Minibinder variants against the methyltransferase RsmD

A loop leucine, flanked by aspartates, marked this site on the bacterial 16S rRNA (guanine(966)-N(2))-methyltransferase RsmD. All structures and binding effects described here were computed, and none was measured.

Target sequence: MRIISGSKRGHRLVEWEESGIRPMRDFVRSALFNILGDLVADSHFLDLFCGTGSVGLEALSRGAAEVTFVDKSPGACGIVRRNLDLLGFVDQGNVLQRDYAEGIDHLERRGRRYELIFLGPPYDKGLADSALRIMVEHPILTADGLIVSEVRNKTRLDERYGPLERVDRRIYGDNVLDFYALERAGDRRRMRRKAMRRKSESDSKEEDNSRNER

Starting binder: MRKRKLLSLEETLAIFRRAIQELRRREREAGSPEERAGFKAAATELAKVGYRAWVAQNRRHRDEDDDDDD

Predicted complex (target, then binder):
């Protein structure tokens, strides 16, 4: 596996072949970072369920100010630390060996906030859904932040988790990238007014329908 | 006339790419920490402007589709 672009383009990553960890495929990782574009530079990036860190390391190569790598596996975290050293990113990488739920709570308690959060959990265990719910209760996303979740195509995440709204969905065969953004306070008020307006229009339409609908 | 044509996030950010690249170049060439911080902040904020525009576009489009269902 190699870094696709940025300051360390073409550098080979250390792999952990016995792990059973399945890294994101190169074309999906390339597509993700092409979508994110200029948002990556100077960002605080969270690679939750990082595995051997291919996504977070790519973010560093593309100019992220800092990446936090979260995984409960000591072996995965060891590989991430080796790759940080190999690529010269030790000062920009923060490796947190914790379960994802404990990791989120830990980061919130330390006041950490991220512009970009990536969720790459093991398939078919409901962990993406769980992580999104936990991040509603334990906010670690900046106001203009974006969460990207990778799930299998057959997995259906909710369109909304509290103030988090799915704003885009990209399908790459069996892999899907779901993009979530926070609802802004002004957007919430506008949506409330629109909902109230639709109710008022529906009430008026019922009256108009009895009078002159057709 | 092309009211229903949506820009992807990457297309929206690309509108700002040249300006962002110029600010990043000036950041790298800045002679003082204050100038460097200023160009850095400007480049970062401009990327966020592109992102916010994209999010607003997607939310407006969804609202219009809900309203326009026949």
């Amino acid at each position: 596996m190699r870094i696709i672009s940025g300051s360390k383009r073409g550098h080979r990553l250390v792999e952990w072949e016995e792990s059973g960890i399945r890294p994101m495929r190169d074309f999906v990782r390339s597509a993700l970072f092409n979508i994110l574009g200029d948002l990556v530079a100077d960002s605080h990036f969270l690679d939750l369920f990082c595995g051997t860190g291919s996504v977070g390391l790519e973010a560093l190569s593309r100019g992220a100010a800092e990446v936090t790598f979260v995984d409960k596996s000591p072996g995965a975290c060891g590989i991430v630390r080796r790759n940080l050293d190999l690529l010269g990113f030790v000062d920009q990488g923060n490796v947190l060996q914790r379960d994802y739920a404990e990791g989120i709570d830990h980061l919130e308690r330390r006041g950490r906030r991220y512009e970009l959060i990536f969720l790459g959990p093991p398939y078919d265990k409901g962990l993406a859904d769980s992580a999104l719910r936990i991040m509603v209760e334990h906010p670690i996303l900046t106001a203009d932040g974006l969460i990207v979740s990778e799930v299998r195509n057959k997995t259906r995440l909710d369109e909304r988790y509290g103030p988090l709204e799915r704003v885009d969905r990209r399908i790459y065969g069996d892999n899907v990238l779901d993009f979530y953004a926070l609802e802004r306070a002004g957007d919430r008020r506008r949506m409330r007014r629109k909902a109230m307006r639709r109710k008022s229009e529906s009430d008026s339409k019922e009256e108009d329908n009895s009078r002159n609908e057709r | 006339m092309r009211k229903r044509k949506l820009l992807s996030l990457e297309e929206t950010l690309a509108i700002f790419r040249r300006a962002i690249q110029e600010l990043r170049r000036r950041e790298r060439e800045a002679g003082s920490p204050e100038e460097r911080a200023g160009f850095k902040a400007a480049a970062t904020e401009l990327a966020k402007v592109g992102y916010r525009a994209w999010v607003a576009q997607n939310r407006r489009h969804r609202d219009e589709d809900d309203d326009d269902d026949d």

That leucine was target L39. The 70-residue binder met it with L9 and L13 from helix 1 and Y51 from helix 2, while binder arginines paired with target D42, D144 and E165. Each mutant was made from the baseline, the best design up to that point.

Mutant 1. K5R/I20M/N58A scored far below the starting baseline. Binder I20 had rested on target D38, N58 had grazed target V167, and K5 had no lasting partner. The mutant could not be placed reliably, and those modest contacts did not explain the drop.

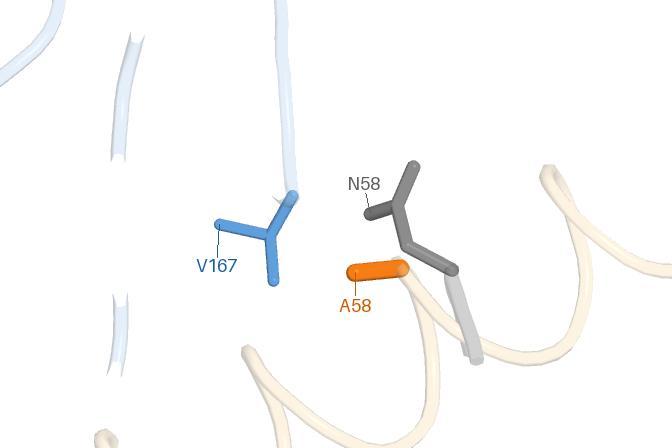
N58A overlaid on the earlier pose near target V167, with the old side chain gray, the new one orange and target residues blue. These views use one predicted model apiece and draw its polar contacts as dashes; the text counts only contacts that most of the models share.

Mutant 2. R52E made predicted binding much weaker. This helix 2 arginine had formed a salt bridge with target D144, despite lying near target R184. No trustworthy pose emerged, probably because the substitution turned attraction to D144 into repulsion.

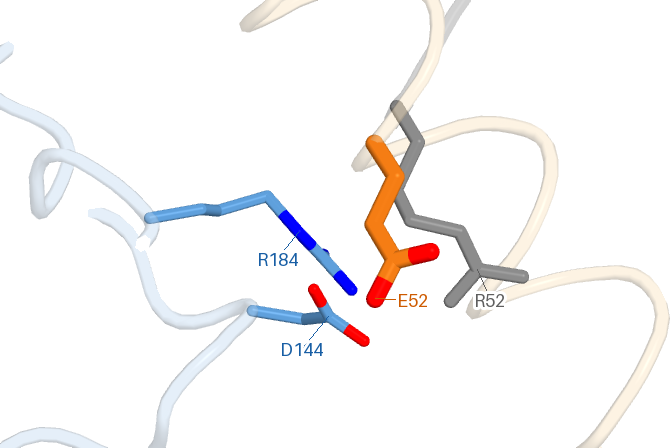
R52E overlaid on the earlier pose, with target D144 and R184.

Mutant 3. A19P/I20M/Y51F scored above the baseline and replaced it. Binder F51 still packed against target L39, D144 and L146, without the tyrosine's hydrogen bond to the backbone of target G145. M20 stayed on target D38, and position 19 remained without a steady contact. The hydroxyl appeared dispensable, but no single substitution could be credited.

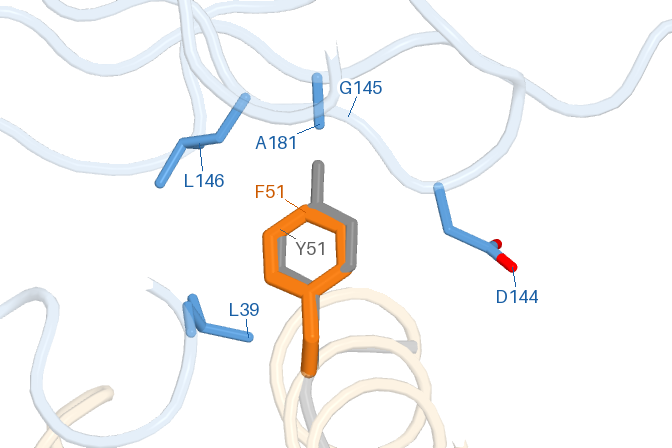
Y51F among target L39, D144, G145 and L146.

Mutant 4. F51I/D63I/D69S was predicted to be severely damaging. Binder I51 kept target L39 but lost D144 and L146, and binder R59 lost its hydrogen bond to the backbone of target L182. Since the two aspartates had made little or no contact, the likeliest cause was a poor fit of the beta-branched isoleucine.

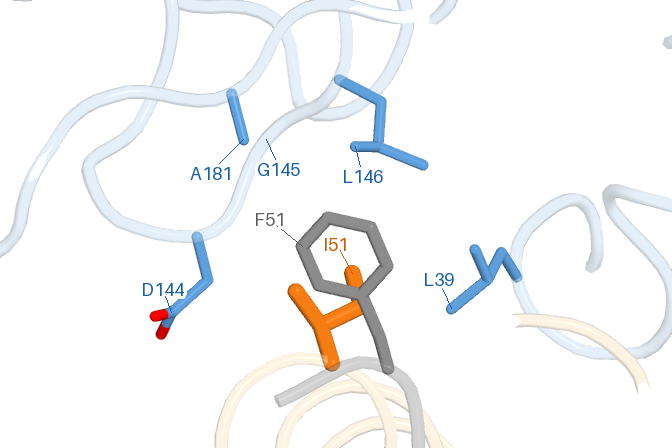
F51I with target L39, D144 and L146.

Mutant 5. L9D/E10T/A47M scored far below the baseline. Binder position 9 left target I35 and L39, taking over E10's salt bridge to target R170 but approaching the like-charged D168. The pose shifted, with binder M47 against target S43 and E115. Lost hydrophobic packing and added bulk may both have contributed.

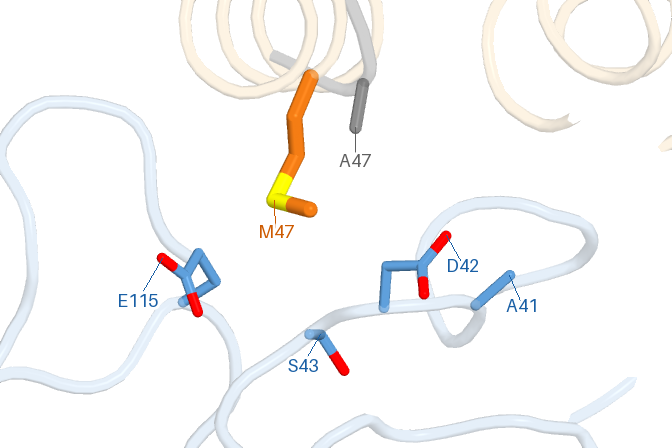
A47M near target S43 and E115, with the old binder overlaid on the new pose.

Mutant 6. With L9D/N58F, predicted binding was much weaker. The binder's placement was unresolved. A carboxylate would be poorly suited to target I35 and L39, where L9 had sat, although a ring at binder position 58 might also have crowded target V167.

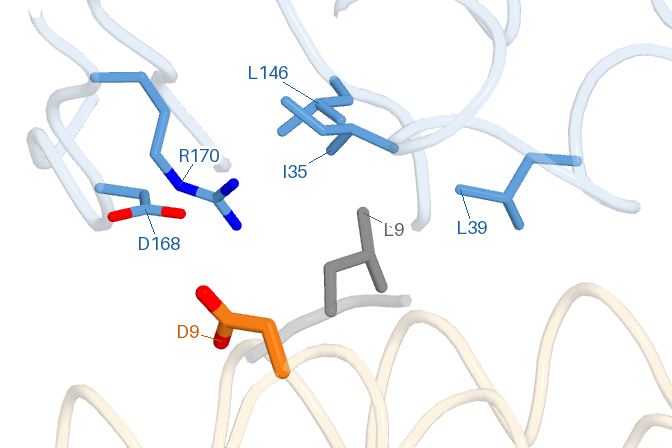
L9D overlaid on the earlier pose, with target I35, L39, D168 and R170.

Mutant 7. K40R scored below the baseline. On helix 2, arginine preserved the lysine's packing and salt bridge with target D42. Elsewhere, binder R59 lost its hydrogen bond to target L182 and neared target R190, but the local contacts offered no explanation.

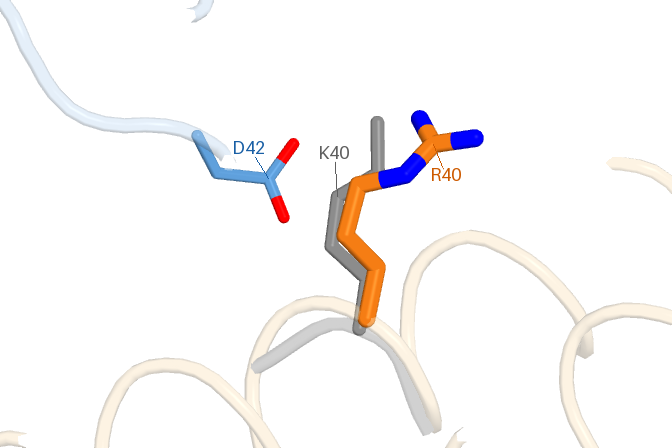
K40R beside target D42.

Mutant 8. R24M/N58Y/D69M was predicted to be highly damaging, and gave no dependable pose. Methionine could not reproduce the salt bridge from binder R24, on helix 1, to target D42, and tyrosine added bulk near target V167. Either might have been responsible, whereas binder D69 had no regular partner to lose.

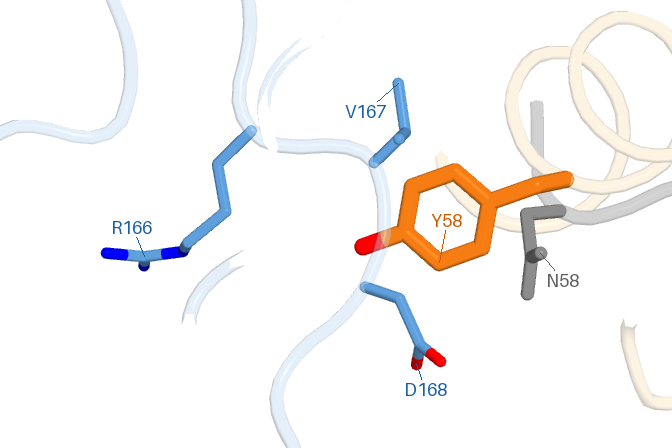
N58Y with target R166, V167 and D168.

Mutant 9. L13T/F51Y/R59V gave much weaker predicted binding. Binder Y51 regained the hydrogen bond to target G145, but T13 lost target L39 and the pose moved. V59 merely leaned on target E165, without the arginine's salt bridge or its bond to target L182. Those losses plausibly outweighed anything the hydroxyl offered.

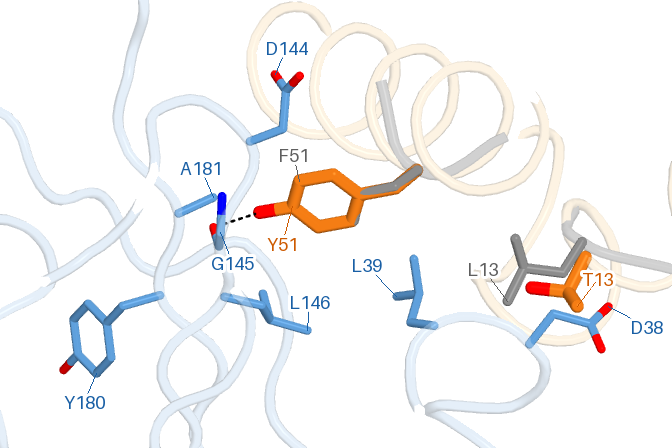
F51Y and L13T around target L39, G145 and L146.

Mutant 10. F51L/N58A was predicted to be advantageous and became the baseline. Binder L51 gave up target D144 but, unlike isoleucine, held both L39 and L146. A58 still only brushed target V167, while binder V55 settled onto target A181. An aromatic ring thus seemed unnecessary at position 51, though the two substitutions' contributions could not be separated.

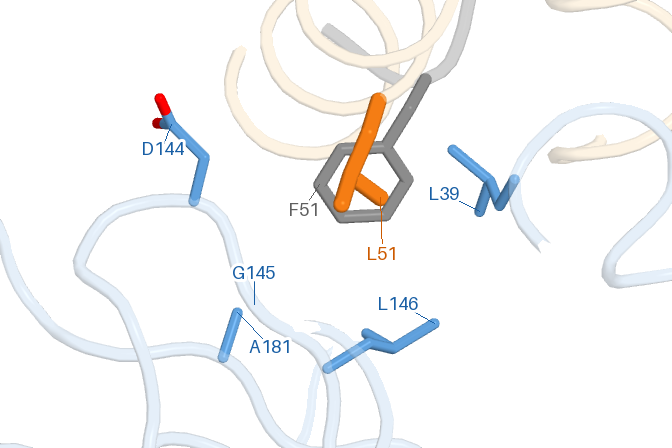
F51L with target L39, D144, L146 and A181.

Mutant 11. E10D/L13G/A47G fell far below the baseline. The shorter D10 lost the salt bridge to target R170, both glycines gave up packing against target L39, and the binder shifted. Glycine's flexibility may also have loosened the helices.

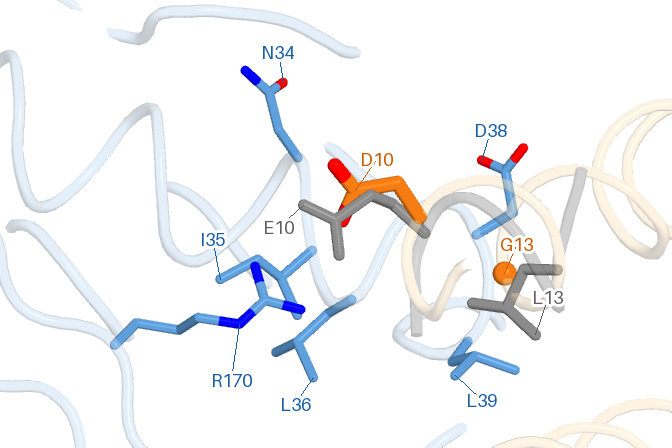
E10D and L13G with target I35, L39 and R170.

Mutant 12. For L51A/R52E, predicted binding was far weaker, with no credible pose. Alanine was presumably too short to span target L39 and L146, and the charge reversal beside target D144 had already scored very poorly alone.

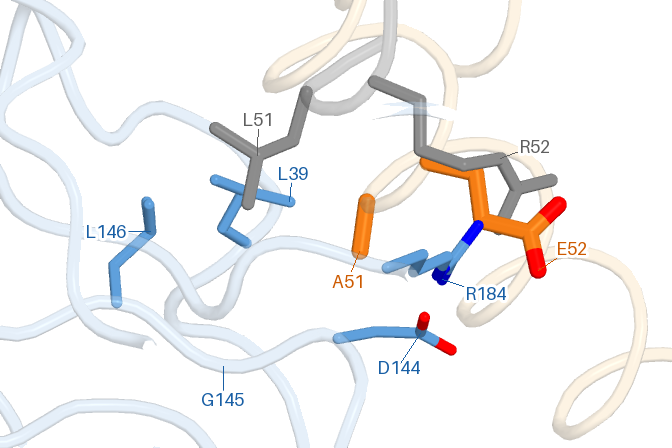
R52E and L51A overlaid on the earlier pose, with target L39, D144, L146 and R184.

Mutant 13. A58V made predicted binding stronger and was carried forward. Valine's extra methyl groups turned a glancing contact from helix 2 into packing against target V167, the probable source of the gain. Binder K48 also came to rest on target D144, and L51 on target G145.

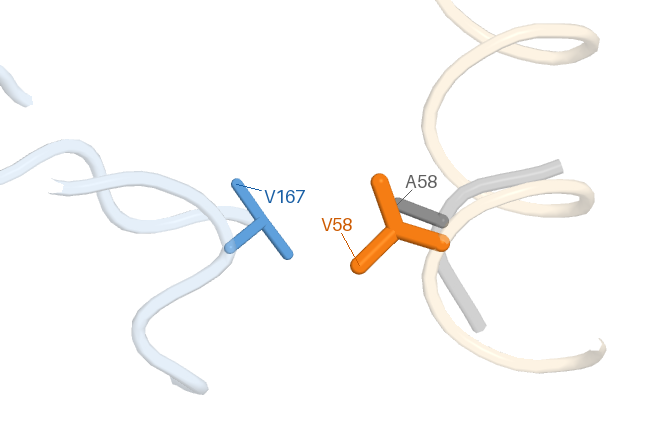
A58V beside target V167.

Mutant 14. R17K was predicted to be tolerated, scoring about level with the baseline, which was kept. Neither side chain at this helix 1 position engaged the target steadily, and the charge was unchanged.

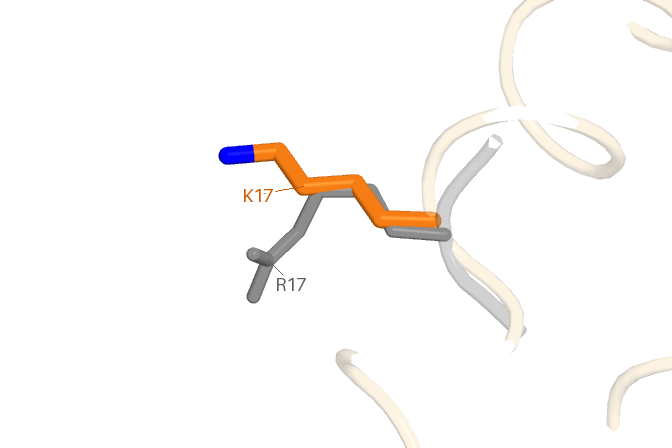
R17K, with no target residue close enough to draw.

Mutant 15. E10D/R59W/R62W scored far below the baseline. Binder D10 retained target I35 and R170 this time, which pointed to the tryptophans. In a shifted pose, both lay against target E165, with W59 reaching as far as target M191. That packing apparently could not replace the arginines' salt bridges to E165 and hydrogen bonds to the target backbone at L182 and R166.

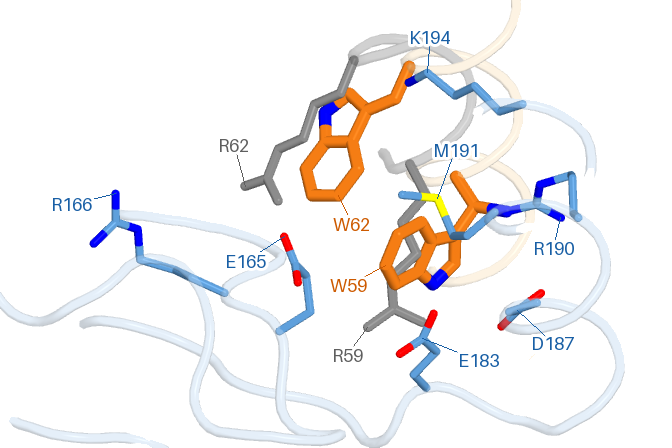
R59W and R62W with target E165, R166, E183 and M191.

The best design was mutant 13, which scored far above the start and had a confidently predicted interface. Its net substitutions were A19P/I20M/Y51L/N58V.

Final binder: MRKRKLLSLEETLAIFRRPMQELRRREREAGSPEERAGFKAAATELAKVGLRAWVAQVRRHRDEDDDDDD

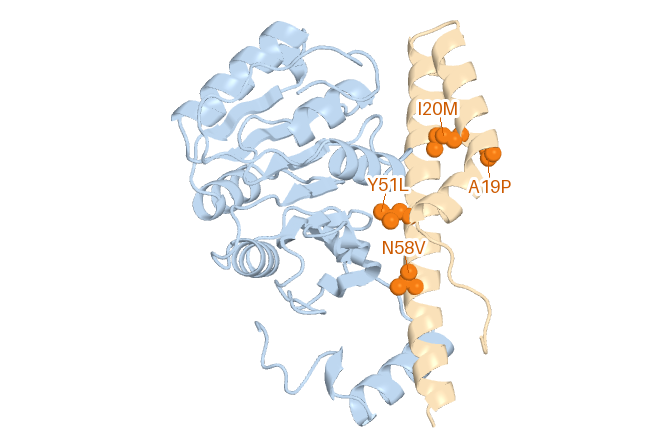
The final complex, with the target pale blue, the binder pale orange and side chains that differ from the start as orange spheres.

The predictions favored a closely fitted hydrophobic center: binder L9 on target I35, L13 and a small A47 on target L39, and leucine at 51 spanning target L39 and L146. Along the target's strands, binder W54 and V58 covered V167, and binder V55 met A181. Only valine at 58 was isolated as an improvement.

Around that center, they favored complementary charges: binder R24 and K40 for target D42, R52 for target D144, R59 and R62 for target E165, and E10 for target R170. The clearest things to avoid were glutamate at binder position 52 and, less severely, arginine at 40. Combined substitutions also argued, less certainly, against aspartate at 9, small residues at 13, isoleucine or alanine at 51, aromatic rings at 58, and trading salt-bridging arginines for hydrophobic side chains.